Reading a GrlR minibinder, one change at a time

The target is GrlR, a negative regulator of the type III secretion system, here from Rhodobacterales.

Target sequence: MSHTSNGTYTVRFRSSLGSVGAGVIELEDLTVKGGDSAFIFSGKFQEQGDTLVGKVSVRQHSGYGMSIFGPLSSFVLELKGQLVSGRGVFSGYVSGKPNLKVTVELQRANLVAAE

Starting binder, 65 residues: SAKEFYGRLEANPALRPIARFNQRGKRRLERAAGESDEAYVRVREELVREHDALIERLQREARAR

This is the structural model for those sequences.
């Protein structure tokens, strides 16, 4: 699982408030690092059967601006989902604020030839 | 850190366009944040669409090799 899942993924996320976001992550041994123009992502996942469960810290680059949750600029997402054949769907919420929900879609970028 | 992440992307020629897109996007967002919350949100949404188009183009180019 871990080694076959290593790679660069595009990320799309949608909040329960209707906002959308997109970015890029690197997944290495279930450790996530990534970002987009506004935010930096960092986190870790663990396998629980066929499910990946983890926490991802999200912080703004400069401390200014609006997130997919409005003015909330630094937060931790608690995520659960599956990653199969380079595609993943995760759902979760902001730690401590379970009404702030998110869906995350991952897709392996295949930006380097898969050989 | 942000610098370490983008440094890794820039070190890989296939990923470098993404790193540069994000750096330009960061500057666009900073300018928009100085104008209004509405401007910031508008630019963020534009950047999501532009990001998708960039990724699709890069994936297409990788397959054409």
């Amino acid at each position: 699982m871990s080694h076959t899942s290593n790679g660069t993924y595009t990320v799309r996320f949608r909040s329960s408030l209707g906002s959308v976001g997109a970015g890029v992550i690197e997944l290495e041994d279930l450790t996530v690092k990534g970002g987009d123009s506004a935010f930096i992502f960092s986190g870790k996942f663990q396998e629980q059967g066929d499910t990946l469960v983890g926490k991802v810290s999200v912080r703004q680059h400069s401390g200014y601006g609006m997130s997919i949750f409005g003015p909330l600029s630094s937060f931790v997402l608690e995520l659960k989902g599956q990653l199969v054949s380079g595609r993943g769907v995760f759902s979760g919420y902001v730690s401590g604020k379970p009404n702030l929900k998110v869906t995350v879609e991952l897709q392996r970028a295949n930006l380097v030839a898969a050989e | 850190s942000a610098k370490e992440f983008y440094g890794r992307l820039e070190a890989n020629p296939a990923l470098r366009p993404i790193a540069r897109f994000n750096q330009r996007g960061k500057r666009r967002l900073e300018r928009a944040a100085g104008e209004s919350d509405e401007a910031y949100v508008r630019v963020r949404e534009e950047l999501v669409r532009e990001h998708d188009a960039l990724i699709e183009r890069l994936q297409r180019e990788a397959r054409a090799r």

Every structure and every outcome below is a computed estimate, not a measurement, and only experiments could confirm it.

The first variant carries L9V/D37G/Y40W. L9, on the binder's helix 1, only grazes the target's E26. D37 and Y40, on helix 3, both rest against the target's M66, and Y40 also covers G65. The variant is expected to be a weaker binder, so the start remains the best design so far. The model can't place this complex with confidence, so there are no new contacts to read. One possible reason is the glycine, which makes a helix more flexible, but the three changes can't be separated.

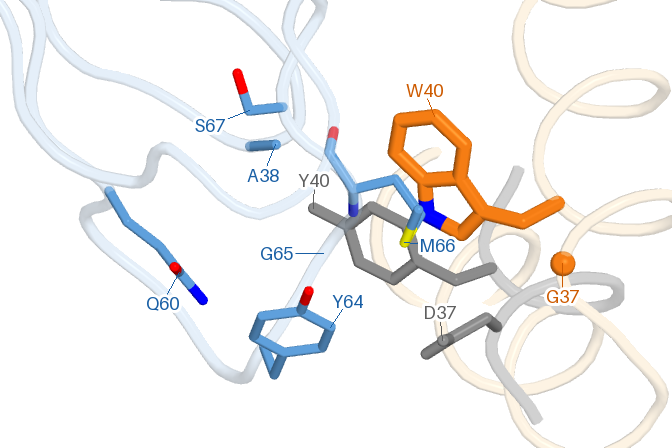
Y40W and D37G, with the old side chains in gray, the new ones in orange and the target's A38, Q60, Y64, G65, M66 and S67 in blue. Only one of the repeated predictions is pictured each time, with dashes for its possible hydrogen bonds; the description keeps to bonds found in a majority of the models.

The next variant, R44Q/H51F/Q59R, works along helix 3. In the start, R44 hydrogen-bonds to the backbone of the target's M66 and S67. H51 sits on A22 and G23 and bonds to the backbone of G23, while Q59 touches A109 and L111 and bonds to the backbone of A109. This variant is expected to be a stronger binder and becomes the best design so far. Q44 keeps only the M66 bond, F51 reaches T10 as well as A22 and G23, and R59 bonds to the backbone of both R108 and A109. An aromatic ring plausibly suits the small residues under position 51, though the gain belongs to the trio.

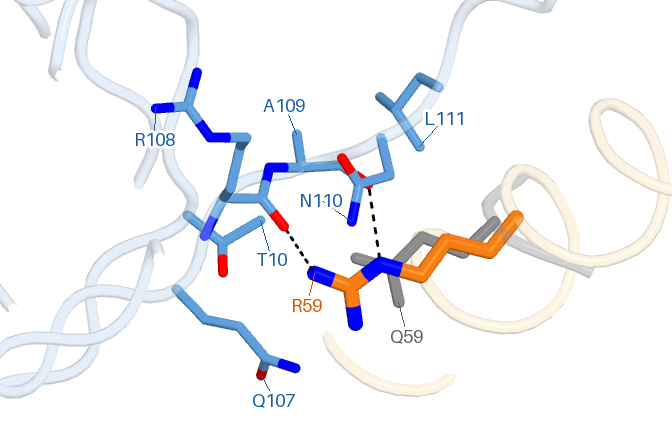
Q59R beside the target's T10, Q107, R108, A109, N110 and L111.

Now A19G/D37N/D52E. A19, on helix 2, has no steady contact with the target. D37 lies against the target's M66, and D52, on helix 3, forms a salt bridge with the target's R12. The prediction is a far stronger binder, and all three changes are carried forward. Yet the contacts hardly move: N37 still covers M66, E52 keeps the salt bridge and also packs against R12, and G19 touches nothing. Losing a negative charge beside a nonpolar methionine may help, but the contacts don't explain so large a gain.

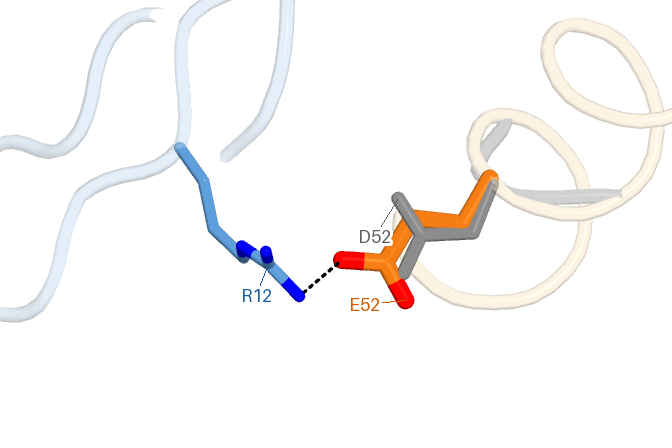
D52E beside the target's R12.

F5L/L9A/E52D comes next. F5, on helix 1, covers the target's V24, G34, G35 and I40. L9, one turn further along, brushes V24, and E52 holds R12. This variant is expected to be a far weaker binder and is dropped. L5 keeps only G34 and G35, A9 has no steady contact, and D52 retains its salt bridge. The likely reason is lost nonpolar cover over V24 and I40, since both helix 1 side chains shrink, although the changes were made together.

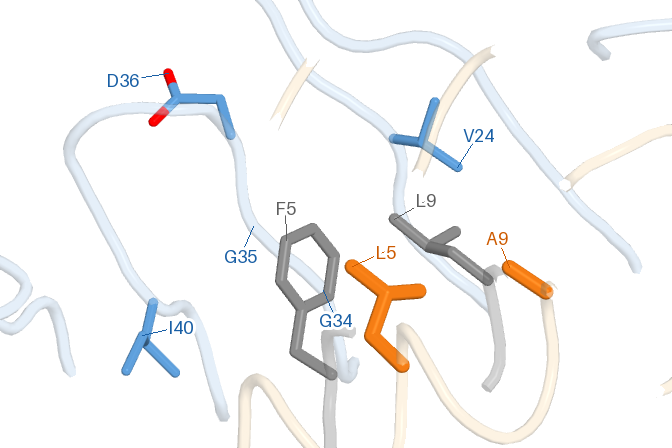
F5L and L9A beside the target's V24, G34, G35, D36 and I40.

The following variant is G25H/N37W/E52Y. G25, on helix 2, grazes the target's S37, N37 packs against M66, and E52 pairs with R12. It is expected to bind about as well as the best design so far, which stays in place. W37 spreads over L17, S19, M66, I68 and G70, and Y52 bonds to T10 and to the backbone of V11. Meanwhile the binder's N22 loses its hydrogen bonds to S37, and K26 comes off H61. New contacts in one place may simply be paid for in another.

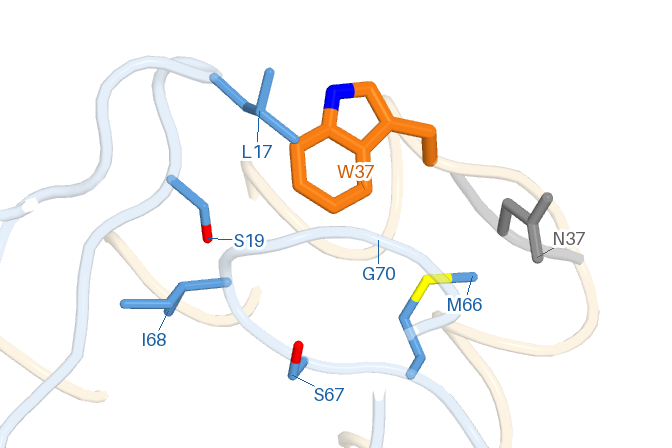
N37W beside the target's L17, S19, M66, S67, I68 and G70.

L29M/E30F/V48N changes two residues on helix 2 and one on helix 3. L29 packs against the target's S37 and A38, E30 skims S62 and G63, and V48 nestles against V20, G21 and A22. The result is expected to be a far weaker binder, and it is set aside. No trustworthy pose comes back, so the contacts can't say why. Putting a polar asparagine where valine met a nonpolar surface is one plausible cause among three.

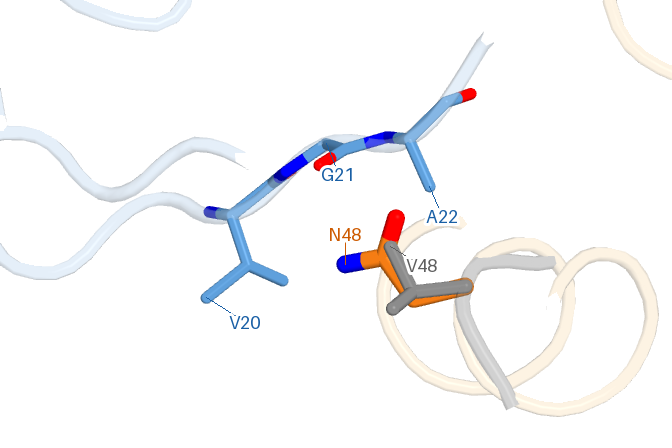
V48N, laid onto the earlier design's pose, beside the target's V20, G21 and A22.

A single change follows: N22L, on helix 2. N22 packs against the target's D36 and S37, and both its side chain and its backbone hydrogen-bond to S37. The variant is expected to be a stronger binder and becomes the best design so far. L22 still packs against D36 and keeps the backbone bond to S37, but the side-chain bond is gone. Since nothing else changed, the credit belongs to this position. The listed contacts don't show why; perhaps the nonpolar side chain is simply cheaper to bury than the polar amide.

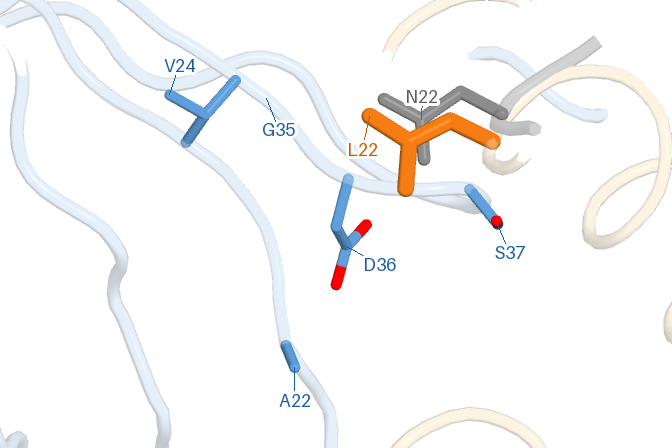
N22L beside the target's A22, V24, G35, D36 and S37.

L22I/K26Q/A33D stays on helix 2. L22 has the contacts just described, K26 lies over the target's H61 and S62, and A33 only skims Y64 and M66. This variant is expected to be a weaker binder and isn't kept. I22 reproduces every contact of L22, Q26 shifts to S37 and H61, and D33 has no steady contact. The contacts point to no single culprit, though a charge placed near the nonpolar M66 is a reasonable suspect.

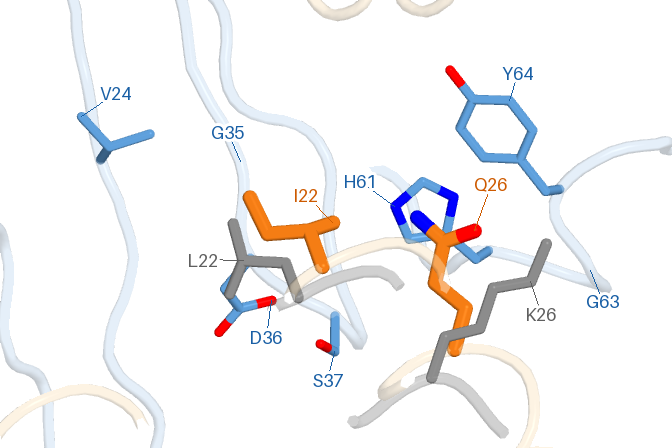
L22I and K26Q beside the target's V24, G35, D36, S37, H61, G63 and Y64.

E52Q, made alone, tests the salt bridge between the binder's E52 and the target's R12. Binding is expected to be practically unchanged, so the best design so far keeps its glutamate. Q52 is neutral and has no steady contact with the target at all. The likely reading is that this salt bridge, probably exposed to water, adds little to the predicted binding.

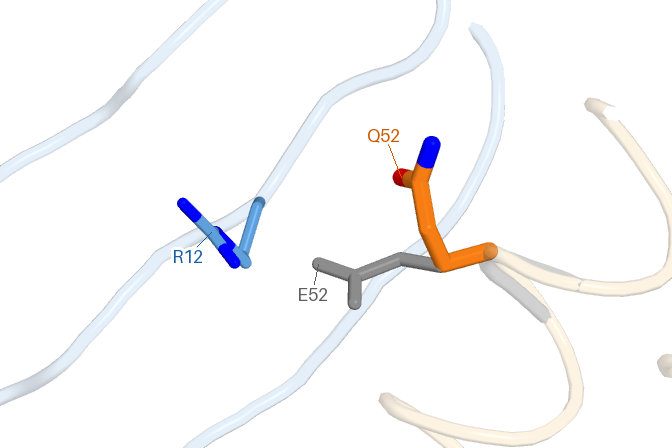
E52Q beside the target's R12.

In Y6W/R59M/R65Y, Y6 on helix 1 packs against the target's H61 and hydrogen-bonds to it and to the backbone of D36. R59 packs against Q107 and bonds to the backbone of R108 and A109, while R65, in the binder's tail, touches nothing steadily. The variant is expected to be level with the best design so far, which stands. W6 keeps only the packing on H61, M59 settles on A109 and L111, and Y65 barely meets V112. Nonpolar contact at position 59 may offset the lost hydrogen bonds.

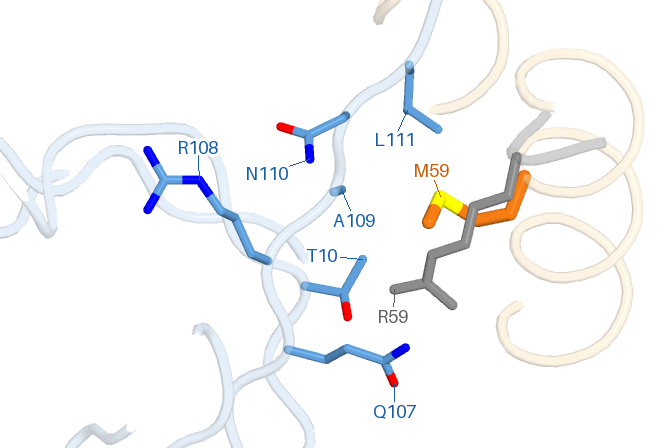
R59M beside the target's T10, Q107, R108, A109, N110 and L111.

Y6W/L58K/R59F keeps the tryptophan and alters two neighbors on helix 3. L58 packs against the target's L111; Y6 and R59 start with the contacts given above. This one is expected to be a weaker binder and goes no further. W6 again keeps H61, K58 still reaches L111, and F59 only grazes L111. A charged lysine is a poorer match than leucine for a nonpolar partner, and F59 replaces little of what R59 did; either could be behind the loss.

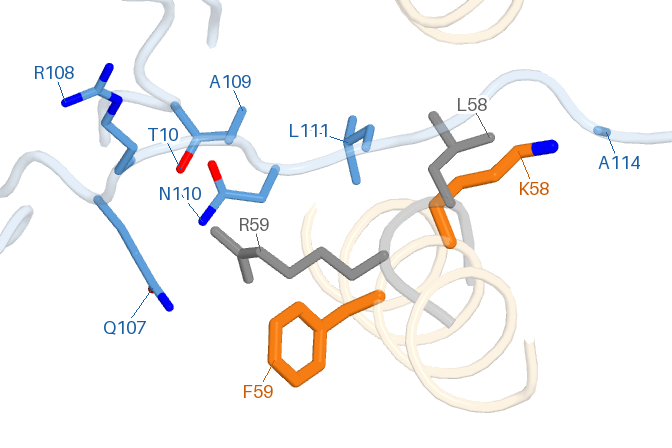
R59F and L58K beside the target's T10, Q107, R108, A109, N110, L111 and A114.

Q44R, alone, restores the starting residue at this helix 3 position. Q44 bonds to the target's S19 and packs against V20. The prediction is no real difference, and glutamine stays. R44 keeps the S19 bond, adds bonds to the backbone of M66 and S67, and packs against I68. Elsewhere, Y6 loses its bond to the backbone of D36 and V48 comes off R12, which may cancel the benefit.

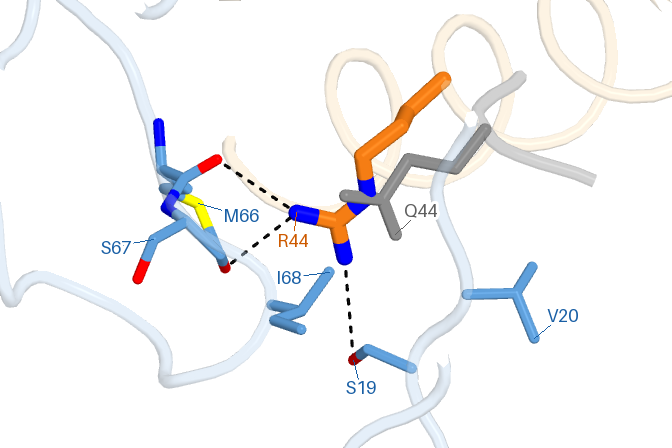
Q44R beside the target's S19, V20, M66, S67 and I68.

Y6F/F51Y/A62V makes three modest swaps. Y6 bonds to the target's H61 and to the backbone of D36, F51 packs against T10, A22 and G23, and A62, near the end of helix 3, touches L111. Predicted binding is about the same, so nothing is carried forward. F6 retains the packing on H61, V62 stays on L111, and Y51 trades T10 for a bond to the backbone of G23. Each replacement is close in size and character to the original, which probably explains the tie.

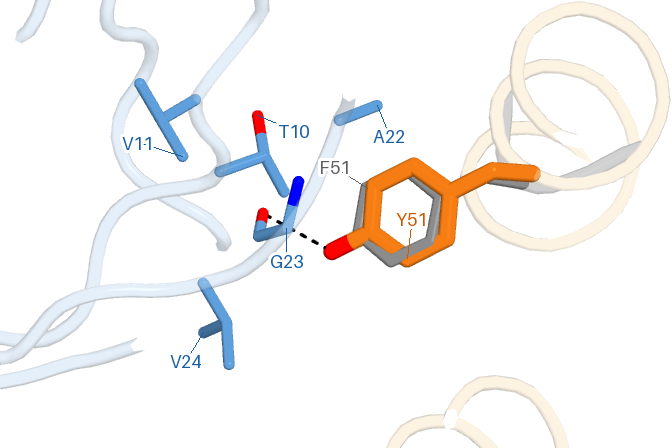
F51Y beside the target's T10, V11, A22, G23 and V24.

F5W/G25V/E52P puts a larger ring at position 5. F5 covers the target's V24, G34, G35 and I40, G25 grazes S37, and E52 pairs with R12. The variant is expected to be a far weaker binder and is rejected. W5 actually holds all of F5's partners, adds H61 and bonds to the backbone of D36, but L9 and I18 both come off V24. Proline disrupts helices and position 52 lies within helix 3, so P52 is a plausible cause, though not an isolated one.

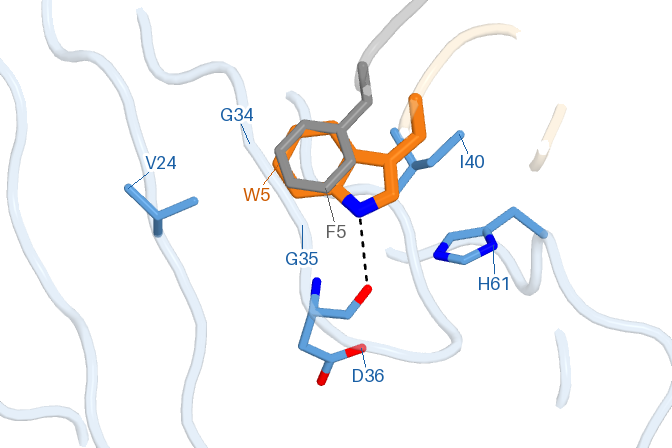
F5W beside the target's V24, G34, G35, D36, I40 and H61.

With S1D/R8Y/Y40D, the changes fall at the binder's first residue, on helix 1 and on helix 3. S1 skims the target's I40, R8 skims K33, and Y40 packs against M66. It is expected to be a weaker binder, and the best design so far holds. Y8 now packs against E26 and bonds to it, and D40 bonds to Y64, but neither D40 nor N37 covers M66 any longer. Swapping an aromatic ring for a charge beside methionine is the likeliest problem.

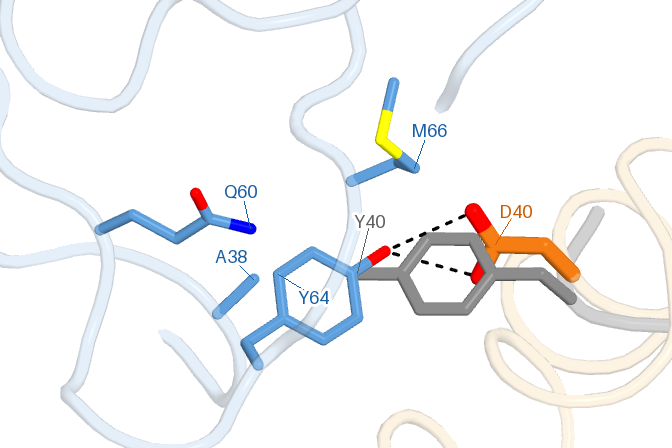
Y40D beside the target's A38, Q60, Y64 and M66.

Q44R/L47Q/R59N returns to helix 3. Q44 meets the target's S19 and V20, L47 brushes S37, and R59 packs against Q107 and bonds to the backbone of R108 and A109. The outcome is expected to be a far weaker binder, which is discarded. R44 gathers several hydrogen bonds, Q47 still only brushes S37, and N59 manages one bond, to the backbone of N110. Because Q44R alone makes no real difference, suspicion falls on the other two, perhaps on the shorter N59, or on the combination.

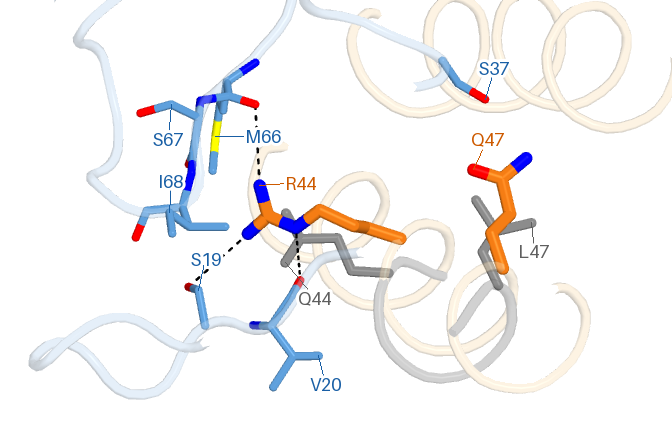
Q44R and L47Q beside the target's S19, V20, S37, M66, S67 and I68.

L9Q stands alone. L9 packs against the target's V24 from helix 1. The change is expected to give a weaker binder, so leucine remains. Q9 barely reaches V24, and Y6 loses its bond to the backbone of D36. A polar amide is a poor partner for valine, which is the simplest explanation.

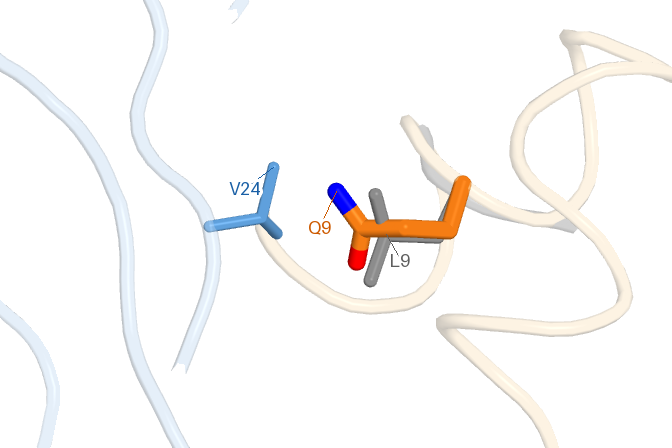
L9Q beside the target's V24.

F5E, also alone, replaces the phenylalanine that covers the target's V24, G34, G35 and I40. It is expected to be a weaker binder and isn't adopted. E5 touches only G34. The likely reason is plain: a charged side chain can't replace an aromatic ring over valine and isoleucine.

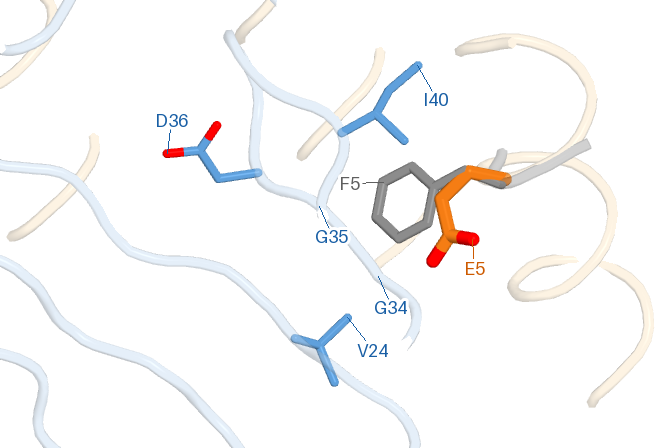
F5E beside the target's V24, G34, G35, D36 and I40.

Last comes A2D/V48I/R59E. A2, at the start of helix 1, sits on the target's I40 and H61; V48 packs against R12, V20, G21 and A22; R59 has the contacts described before. The variant is expected to be a far weaker binder and is turned down. With no dependable pose, the contacts can't explain it. Reversing the charge at position 59, which had been bonding to the target's backbone, may contribute, as may the new charge at position 2.

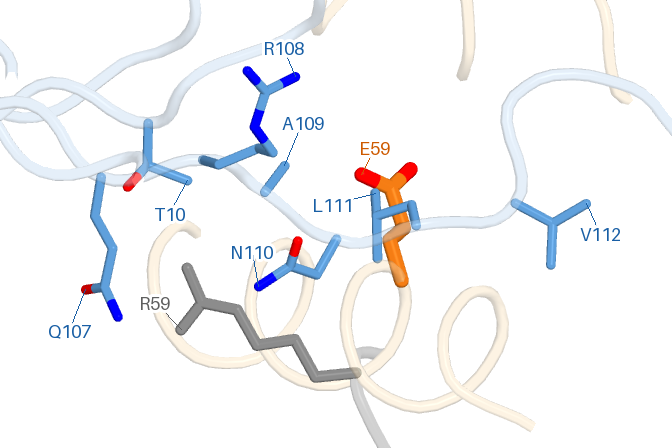
R59E, laid onto the earlier design's pose, beside the target's T10, Q107, R108, A109, N110, L111 and V112.

The overall best is therefore the N22L variant, which is expected to be a far stronger binder than the start. It differs by A19G, N22L, D37N, R44Q, H51F, D52E and Q59R.

Final design: SAKEFYGRLEANPALRPIGRFLQRGKRRLERAAGESNEAYVRVQEELVREFEALIERLRREARAR

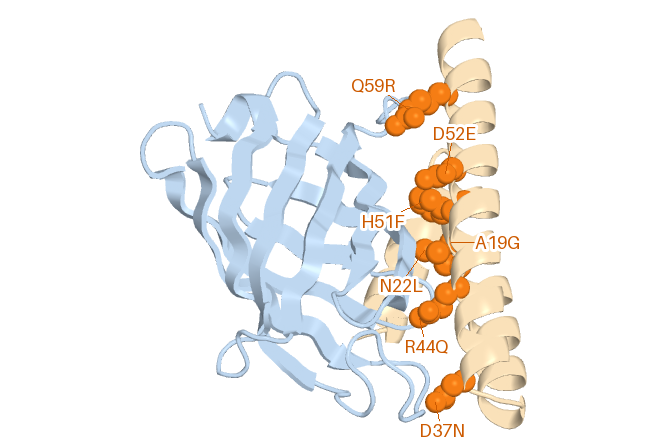
The whole final complex, with the target in pale blue, the binder in pale orange and the side chains that differ from the start as orange spheres.

What does this target want from a binder? The predictions most clearly favor a nonpolar edge on helix 1. Position 5 wants a large aromatic side chain over the target's V24, G34, G35 and I40, and position 9 wants leucine against V24. Single changes to glutamate at 5 and glutamine at 9 both lower predicted binding. On helix 2, leucine at 22 beats asparagine in a clean comparison; isoleucine there was tried only in a losing group.

Helix 3 calls for more caution. Small nonpolar valine at 48 suits V20, G21 and A22, and both groups that replaced it lost badly. An aromatic residue at 51 fits over A22 and G23, with phenylalanine and tyrosine both plausible. Tyrosine at 40 and an uncharged residue at 37 seem to suit M66, while leucine at 58 suits L111. At 59, arginine does well and methionine may serve, but the groups with phenylalanine, asparagine or glutamate all lost.

Some positions are forgiving. Glutamine and arginine are nearly equal at 44, and the salt bridge from 52 to R12 looks dispensable. At 6, an aromatic ring on H61 seems to matter more than the tyrosine's hydrogen bonds. The main things to avoid are charged or polar side chains facing V24 and I40 and, with less certainty, charges beside M66 and proline within helix 3. A longer list of contacts is not by itself a sign of better predicted binding.